# A nanobody against ribosomal subunit interface protein

The starting design is a 126-residue nanobody: QVQLVETGGGLVQPGGSLRLSCTASGFTFSNYAMRWVRQAPGKGLEWLSGIARKGNYTTYADSVKGRFTISRDNAKNTLYLQMNSLQPDDTAVYFCAAEESEELDFGIGLEEMDYWGQGTQVTVSS

Its target is ribosomal subunit interface protein, or one domain of it: MTIQLNTDKNLTVHQEYEEKIKGMIKEGIGKFDDLITRLEVHLSDENGSKEGLDDKRCLLEARISGREPVAVSSLGNNYDLAIHGAIAKLKSKLETIAGKLKAH

In silico complex, binder last:
Amino acid sequence: MTIQLNTDKNLTVHQEYEEKIKGMIKEGIGKFDDLITRLEVHLSDENGSKEGLDDKRCLLEARISGREPVAVSSLGNNYDLAIHGAIAKLKSKLETIAGKLKAH
Amino acid sequence: QVQLVETGGGLVQPGGSLRLSCTASGFTFSNYAMRWVRQAPGKGLEWLSGIARKGNYTTYADSVKGRFTISRDNAKNTLYLQMNSLQPDDTAVYFCAAEESEELDFGIGLEEMDYWGQGTQVTVSS
């Protein structure tokens, strides 16, 4: 799969952290590499929220040939937590989709 | 009685534009992620675009990205598709579809849609 990292205009991700993010993705969903053609990672800071907690967001969009994309989002107090949460959600949806494809 | 009703289809010349509307009734529209899907003559269903229930996430098939824009107005229970730079191979029946979802989560497949509209015909011809 191709991994594309996108951030909002106020966030800069250095190469070391980008490599960490790719490592987290590979550990969590690397077994679906043949299923996913492109994975888009969107990181954003939702500062200014009145609730104030869990203000970092990770959105993952996985493109699968011949199907609509799978999209998940998670909030966390920092980007590591938001990314871990989004990966867990995506893994669960990918397991469901892989199960449908194998039940053929 | 749940309804999704598409309007705004018609005949347009190549390079032209159309704006489709999908009006919802009989359910809480703001709890649903929405899709636009089309079916060309003799073809299967082709997913085009999706939008999260709050409108804060949109996604597009690569074939329409940059030409089509999905939007929603939850106060009016209406989904929109702005279609620009239309070409003859965009000729199809266009459907809206709804799936009850969490805020940004969707994408298990078109087979899981709760509701479908009846479709509106779009014809792109000289």

The nanobody sits across the target's strands and an adjoining loop. Its CDR3 runs along target residues Arg67 to Ser73 and reaches lysines on a helix. CDR2 and nearby framework residues meet target Glu61 and Arg63, while CDR1 reaches target Glu68. Numbering is sequential along each chain and follows no antibody scheme.

All structures and changes in binding described here are computed, not measured. Each design is compared with the current lead, initially the starting design.

## CDR1 and the middle of CDR3

Q: Binder Arg35 forms a salt bridge with target Glu68. What does p.Arg35His do?

A: It is expected to reduce affinity, so Arg35 stays. His35 makes no steady contact, probably because a shorter, mostly neutral side chain cannot replace arginine's charge pairing.

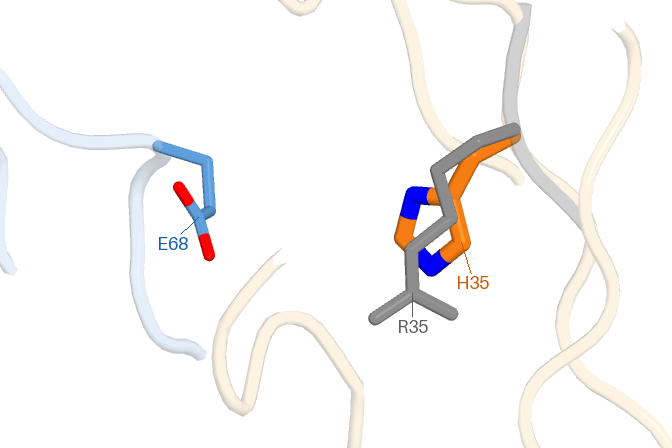
The p.Arg35His site with target Glu68, showing the old side chain in gray, the new in orange and the target in blue. In every panel, a dashed line is a polar contact in that particular model; the text counts only contacts that most of the models share.

Q: Binder Phe106 rests against target Ala71, and their backbones share a hydrogen bond. How does p.Phe106Val fare?

A: Predicted binding is greatly reduced, and Phe106 remains. The design cannot be placed reliably on the target. Valine, short and branched near the backbone, may fit this strand pairing poorly.

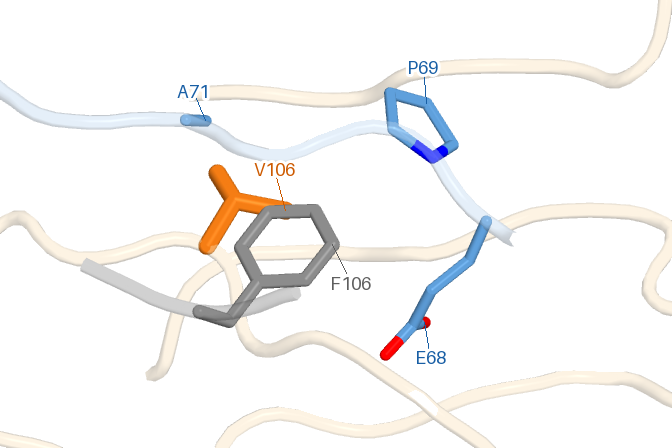
The p.Phe106Val design laid onto the earlier pose, beside target Glu68, Pro69 and Ala71.

Q: What happens with p.Phe106Trp, at the same contact with target Ala71?

A: Predicted binding is essentially unchanged, and the current lead stands. Trp106 keeps the backbone bond without the packing on Ala71. Binder Asp105 gains a salt bridge to target Lys93 but loses its hydrogen bond to the backbone of target Ser73, changes that may offset each other.

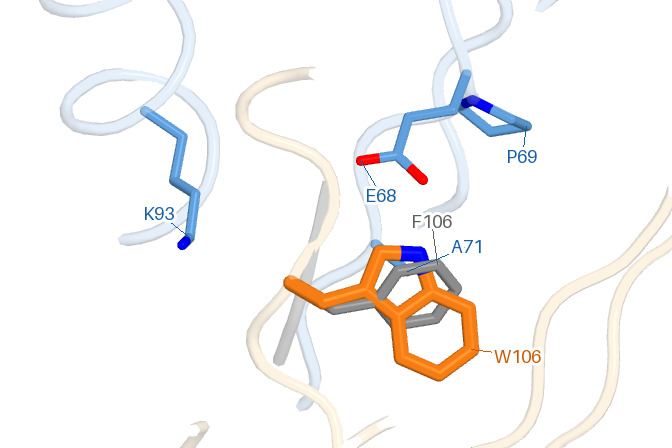
The p.Phe106Trp site with target Glu68, Pro69, Ala71 and Lys93.

Q: The backbone of binder Ile108 hydrogen-bonds to target Arg67. What follows from p.Ile108Gln?

A: This substitution is expected to enhance affinity, and the design becomes the current lead. The Gln108 backbone bonds to target Lys100 as well as Arg67. A polar side chain may suit these charged surroundings and help the loop settle.

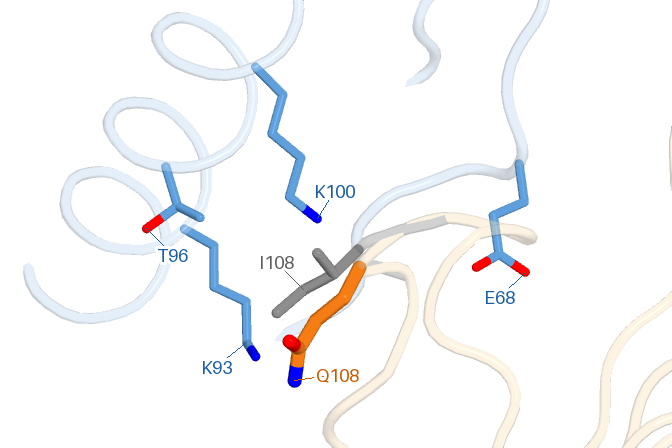
The p.Ile108Gln site with target Glu68, Lys93, Thr96 and Lys100.

Q: Binder Phe106 and Gly109 bond through their backbones to target Ala71 and Glu68, respectively. Binder Leu110 grazes Glu68, and binder Glu111 forms salt bridges with target Arg67 and Lys100. What does p.Phe106His/p.Gly109Tyr/p.Leu110Phe/p.Glu111Phe do?

A: Predicted binding is sharply reduced, and none of these substitutions is kept. No dependable binding arrangement emerges. Lost charge pairing and crowding by aromatic rings are plausible causes, but their effects cannot be separated.

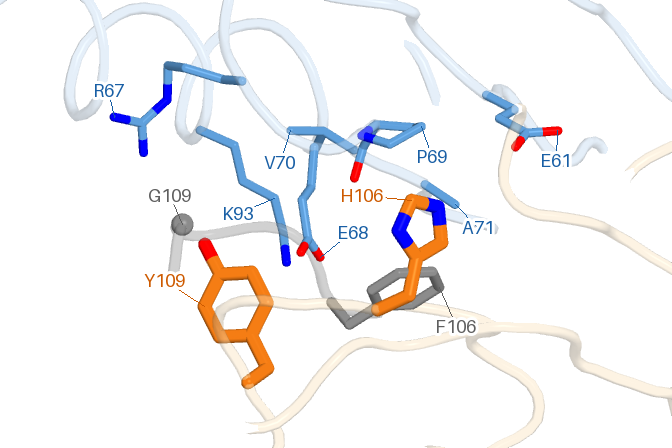
The p.Phe106His and p.Gly109Tyr sites with target Glu61, Arg67 to Ala71, and Lys93.

## CDR2 and the start of CDR3

Q: Binder Glu103 has no steady partner on the target. What is the effect of p.Glu103Asp?

A: Predicted binding is improved, and Asp103 joins Gln108 in the current lead. It forms a salt bridge with target Arg57, suggesting that the shorter side chain positions the same charge better. Packing also shifts: binder Tyr57 trades target Ala71 for His42, and binder Leu104 gains target Leu59.

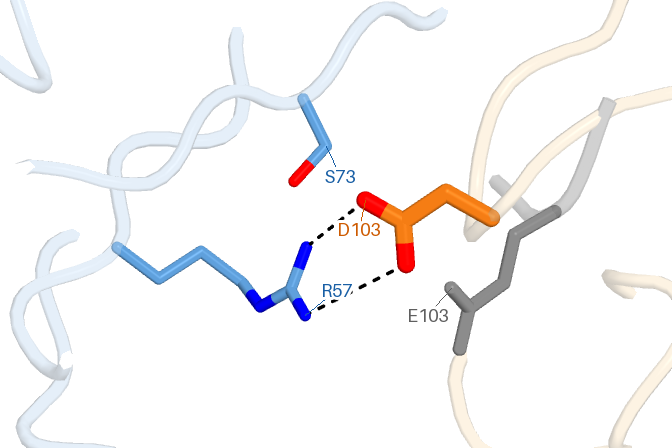
The p.Glu103Asp site with target Arg57 and Ser73.

Q: Binder Tyr57 lies against target His42 and Leu59 and hydrogen-bonds to Glu61. How does p.Tyr57Phe compare?

A: It is expected to reduce affinity, so tyrosine stays. Phe57 contacts target Leu59, Glu61 and Ala71 but lacks the hydroxyl needed for the hydrogen bond. Packing alone apparently does not make up the loss.

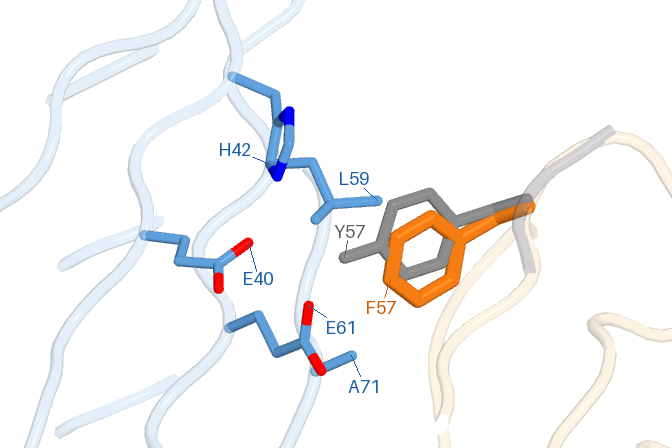
The p.Tyr57Phe site with target Glu40, His42, Leu59, Glu61 and Ala71.

Q: Binder Glu100 makes no lasting target contact. What does the charge reversal p.Glu100Lys do?

A: It leaves predicted binding about the same and is not adopted here. The lysine also finds no partner, which probably explains why the charge matters little.

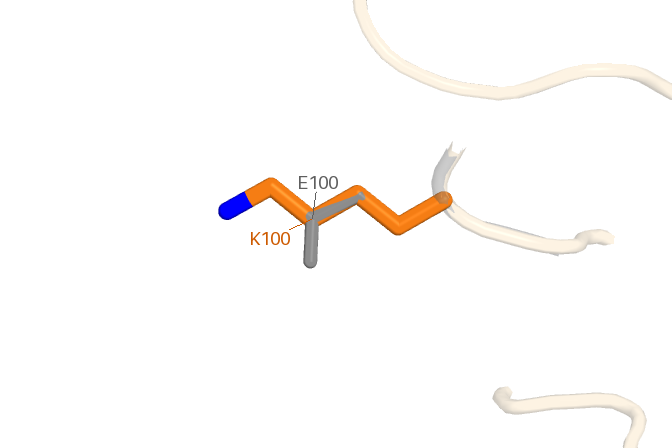
The binder's p.Glu100Lys site, with no target residue close enough to draw.

## Around the target's Glu68 loop and neighboring strands

Q: Binder Arg35 pairs with target Glu68, and binder Leu104 lies on target Arg57, Leu59 and Ser73. Binder Phe106 holds target Ala71, while binder Gly107 skims target Glu68 to Val70 and Ile97. How does p.Arg35Asp/p.Leu104Ser/p.Phe106Val/p.Gly107Val fare?

A: A large reduction in affinity is predicted, and the current lead stays. The design has no reliable placement. It includes Val106, already unfavorable alone, and Asp35 may repel target Glu68, but each substitution's share is unknown.

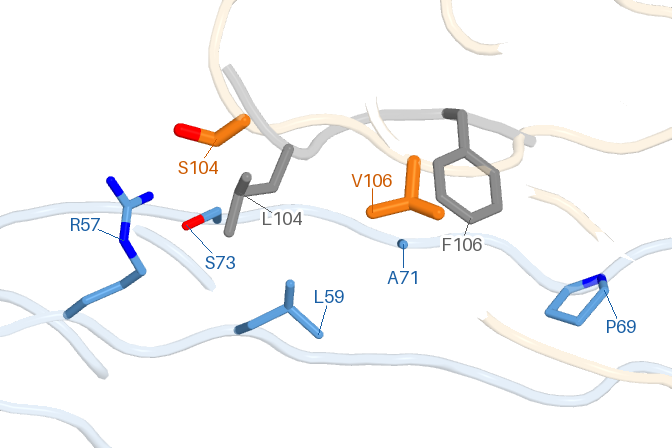
The p.Leu104Ser and p.Phe106Val sites laid onto the earlier pose, with target Arg57, Leu59, Pro69, Ala71 and Ser73.

Q: Binder Thr59 rests against target Glu61 and hydrogen-bonds to both Glu61 and Arg63. What comes of p.Thr59Gly?

A: Predicted binding is greatly reduced, so Thr59 is retained. Gly59 has no steady target contact. Losing the hydroxyl that links these oppositely charged residues is the likely cause, and glycine may also loosen the binder's backbone.

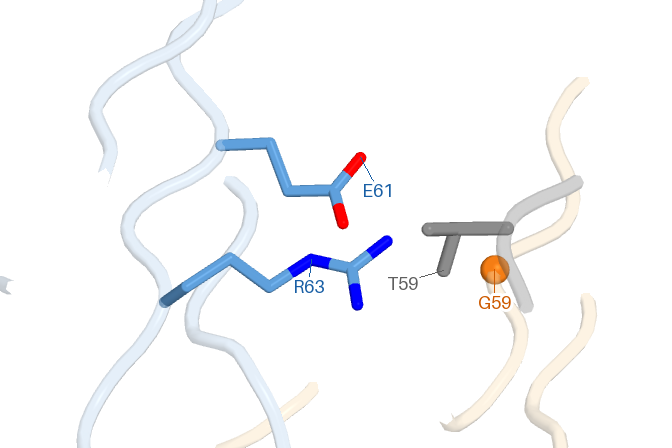
The p.Thr59Gly site with target Glu61 and Arg63.

Q: Binder Phe106 still meets target Ala71 through packing and a backbone bond. What does p.Phe106Met change?

A: Predicted binding is about level, and the current lead keeps phenylalanine. Met106 preserves the backbone bond without the packing. Taken with tryptophan and valine, this suggests that a sizeable hydrophobic side chain supports the pairing and need not be aromatic.

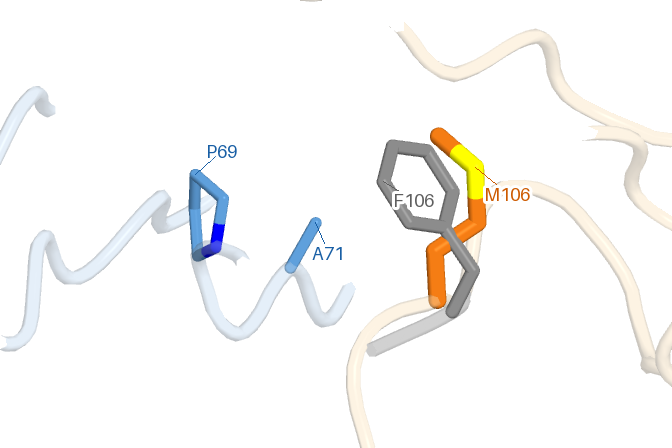
The p.Phe106Met site with target Pro69 and Ala71.

Q: Binder Gly107 only brushes target Glu68, Pro69, Val70 and Ile97. What is the result of p.Gly107Met?

A: It is expected to reduce affinity sharply, and glycine stays. Met107 settles against target Pro69 and Ala71 and bonds to the Ala71 backbone. However, binder Arg35 loses its salt bridge to target Glu68, binder Gln108 loses its bond to target Lys100, and binder Glu111 approaches the like-charged Glu68. The added bulk seems to buy local contacts by displacing others.

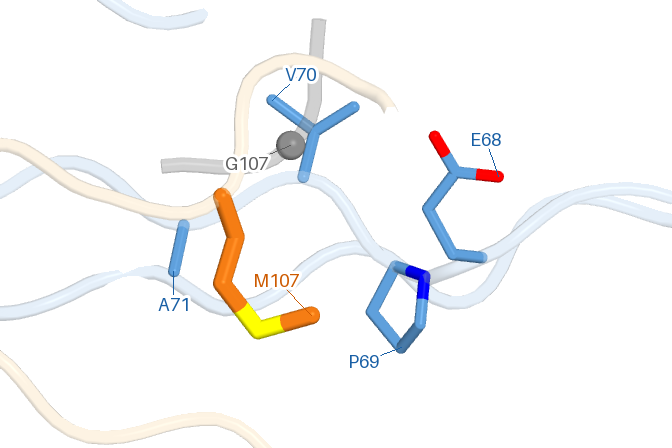
The p.Gly107Met site with target Glu68, Pro69, Val70 and Ala71.

## Along CDR3 and its neighboring loops

Q: Binder Arg35, Asp103 and Glu112 form salt bridges with target Glu68, Arg57 and Lys100, respectively, and binder Phe106 pairs with target Ala71. What does p.Arg35Tyr/p.Asp103Glu/p.Phe106Tyr/p.Glu112Asp do?

A: Predicted binding is much reduced, and the design is set aside. Its position on the target is uncertain. Removing Arg35 and restoring Glu103 both run against earlier single-substitution results, though no individual change can be blamed here.

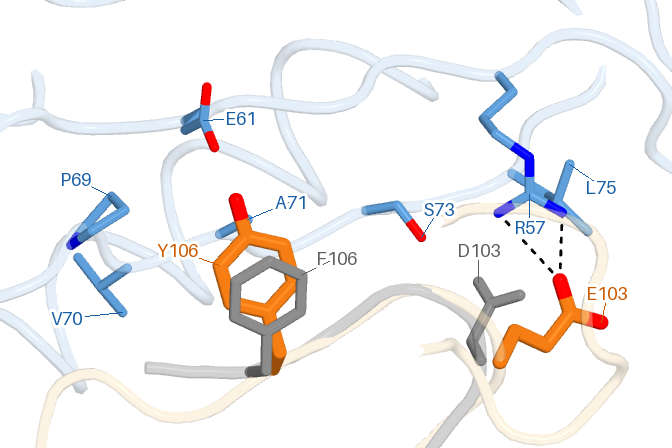
The p.Phe106Tyr and p.Asp103Glu sites, with target residues including Arg57, Pro69, Ala71 and Ser73.

Q: Binder Glu100 has no steady contact, and binder Leu104 covers target Arg57, Leu59 and Ser73. Binder Phe106 pairs with target Ala71, while binder Glu112 lies against target Lys100 in a salt bridge. How does p.Glu100Lys/p.Leu104Met/p.Phe106Met/p.Glu112Asp fare?

A: The combination is expected to enhance affinity, and all four substitutions enter the current lead. Met104 keeps leucine's partners, Met106 the backbone bond and Asp112 the salt bridge, while binder Lys100 stays free of the target. These contacts do not explain the gain. The substitutions at 100 and 106 are each about neutral alone, and the other two are not isolated.

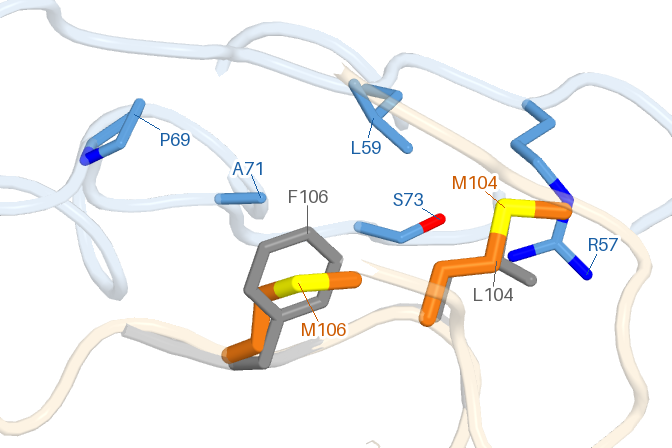
The p.Leu104Met and p.Phe106Met sites with target Arg57, Leu59, Pro69, Ala71 and Ser73.

Q: Binder Tyr57 now touches target Leu59 and Ala71 and hydrogen-bonds to Glu61. Binder Gly107 skims target Glu68 to Val70 and Ile97. The backbone of binder Gly109 bonds to target Glu68, which binder Met113 grazes. What follows from p.Tyr57Phe/p.Gly107Ala/p.Gly109Tyr/p.Met113Gly?

A: Affinity is predicted to fall steeply, so the current lead holds. No trustworthy complex emerges. Phe57 is unfavorable alone, and replacing the glycines may distort CDR3, but this design cannot distinguish the causes.

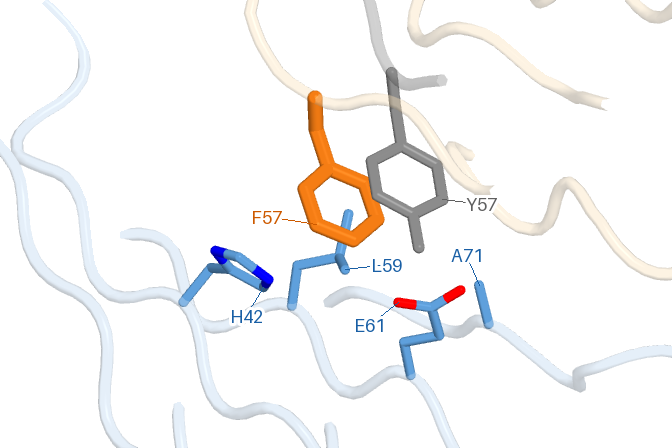
The p.Tyr57Phe site with target His42, Leu59, Glu61 and Ala71.

Q: Binder Met106 shares a backbone hydrogen bond with target Ala71. What does p.Met106Asp do?

A: Predicted binding is greatly reduced, and methionine stays. The design finds no well-defined position. A short, charged side chain probably fails to support the pairing that phenylalanine, tryptophan and methionine allow.

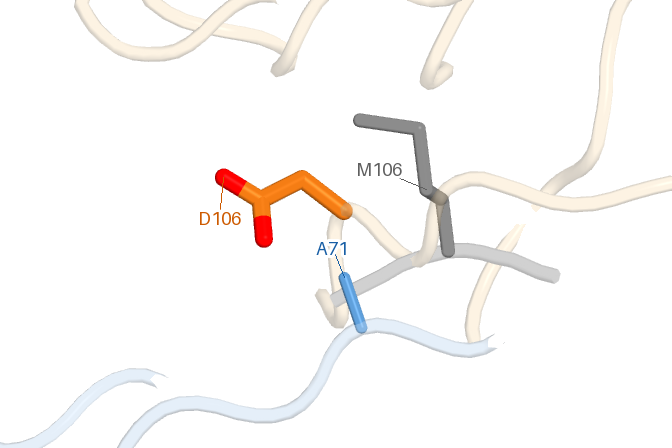
The p.Met106Asp design laid onto the earlier pose, beside target Ala71.

## The whole interface

The best design overall carries p.Glu100Lys/p.Glu103Asp/p.Leu104Met/p.Phe106Met/p.Ile108Gln/p.Glu112Asp. Its interface is confidently modelled, and predicted binding is greatly improved over the start.

Its sequence is: QVQLVETGGGLVQPGGSLRLSCTASGFTFSNYAMRWVRQAPGKGLEWLSGIARKGNYTTYADSVKGRFTISRDNAKNTLYLQMNSLQPDDTAVYFCAAEKSEDMDMGQGLEDMDYWGQGTQVTVSS

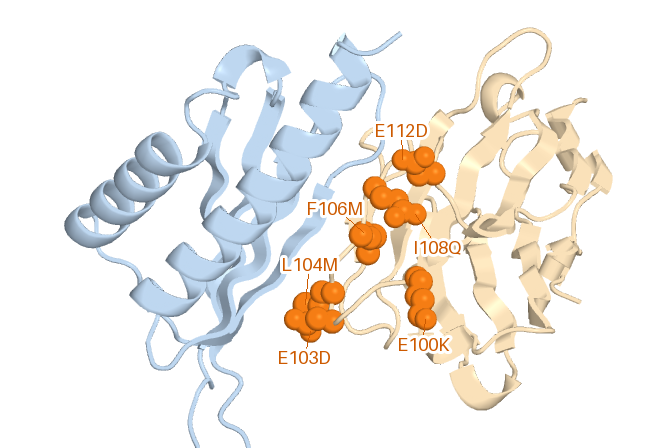
The final complex, with the target pale blue, the binder pale orange and side chains that differ from the start as orange spheres.

The predictions favor a binder that matches this target's charged surface. Binder Arg35 pairs with target Glu68, and the hydroxyls of binder Tyr57 and Thr59 serve target Glu61, with Thr59 also reaching Arg63. Aspartate is favored over glutamate at binder 103, opposite target Arg57. Binder Asp62, Asp105, Glu111 and Asp112 meet further basic residues, although none is tested alone.

Within CDR3, the predictions favor a sizeable hydrophobic residue at 106, whose backbone pairs with target Ala71, along with glycine at 107 and polar glutamine at 108. Leucine or methionine supplies packing at 104. They argue against valine or aspartate at 106, bulk at 107, and removing the charge at 35 or the hydroxyls at 57 and 59.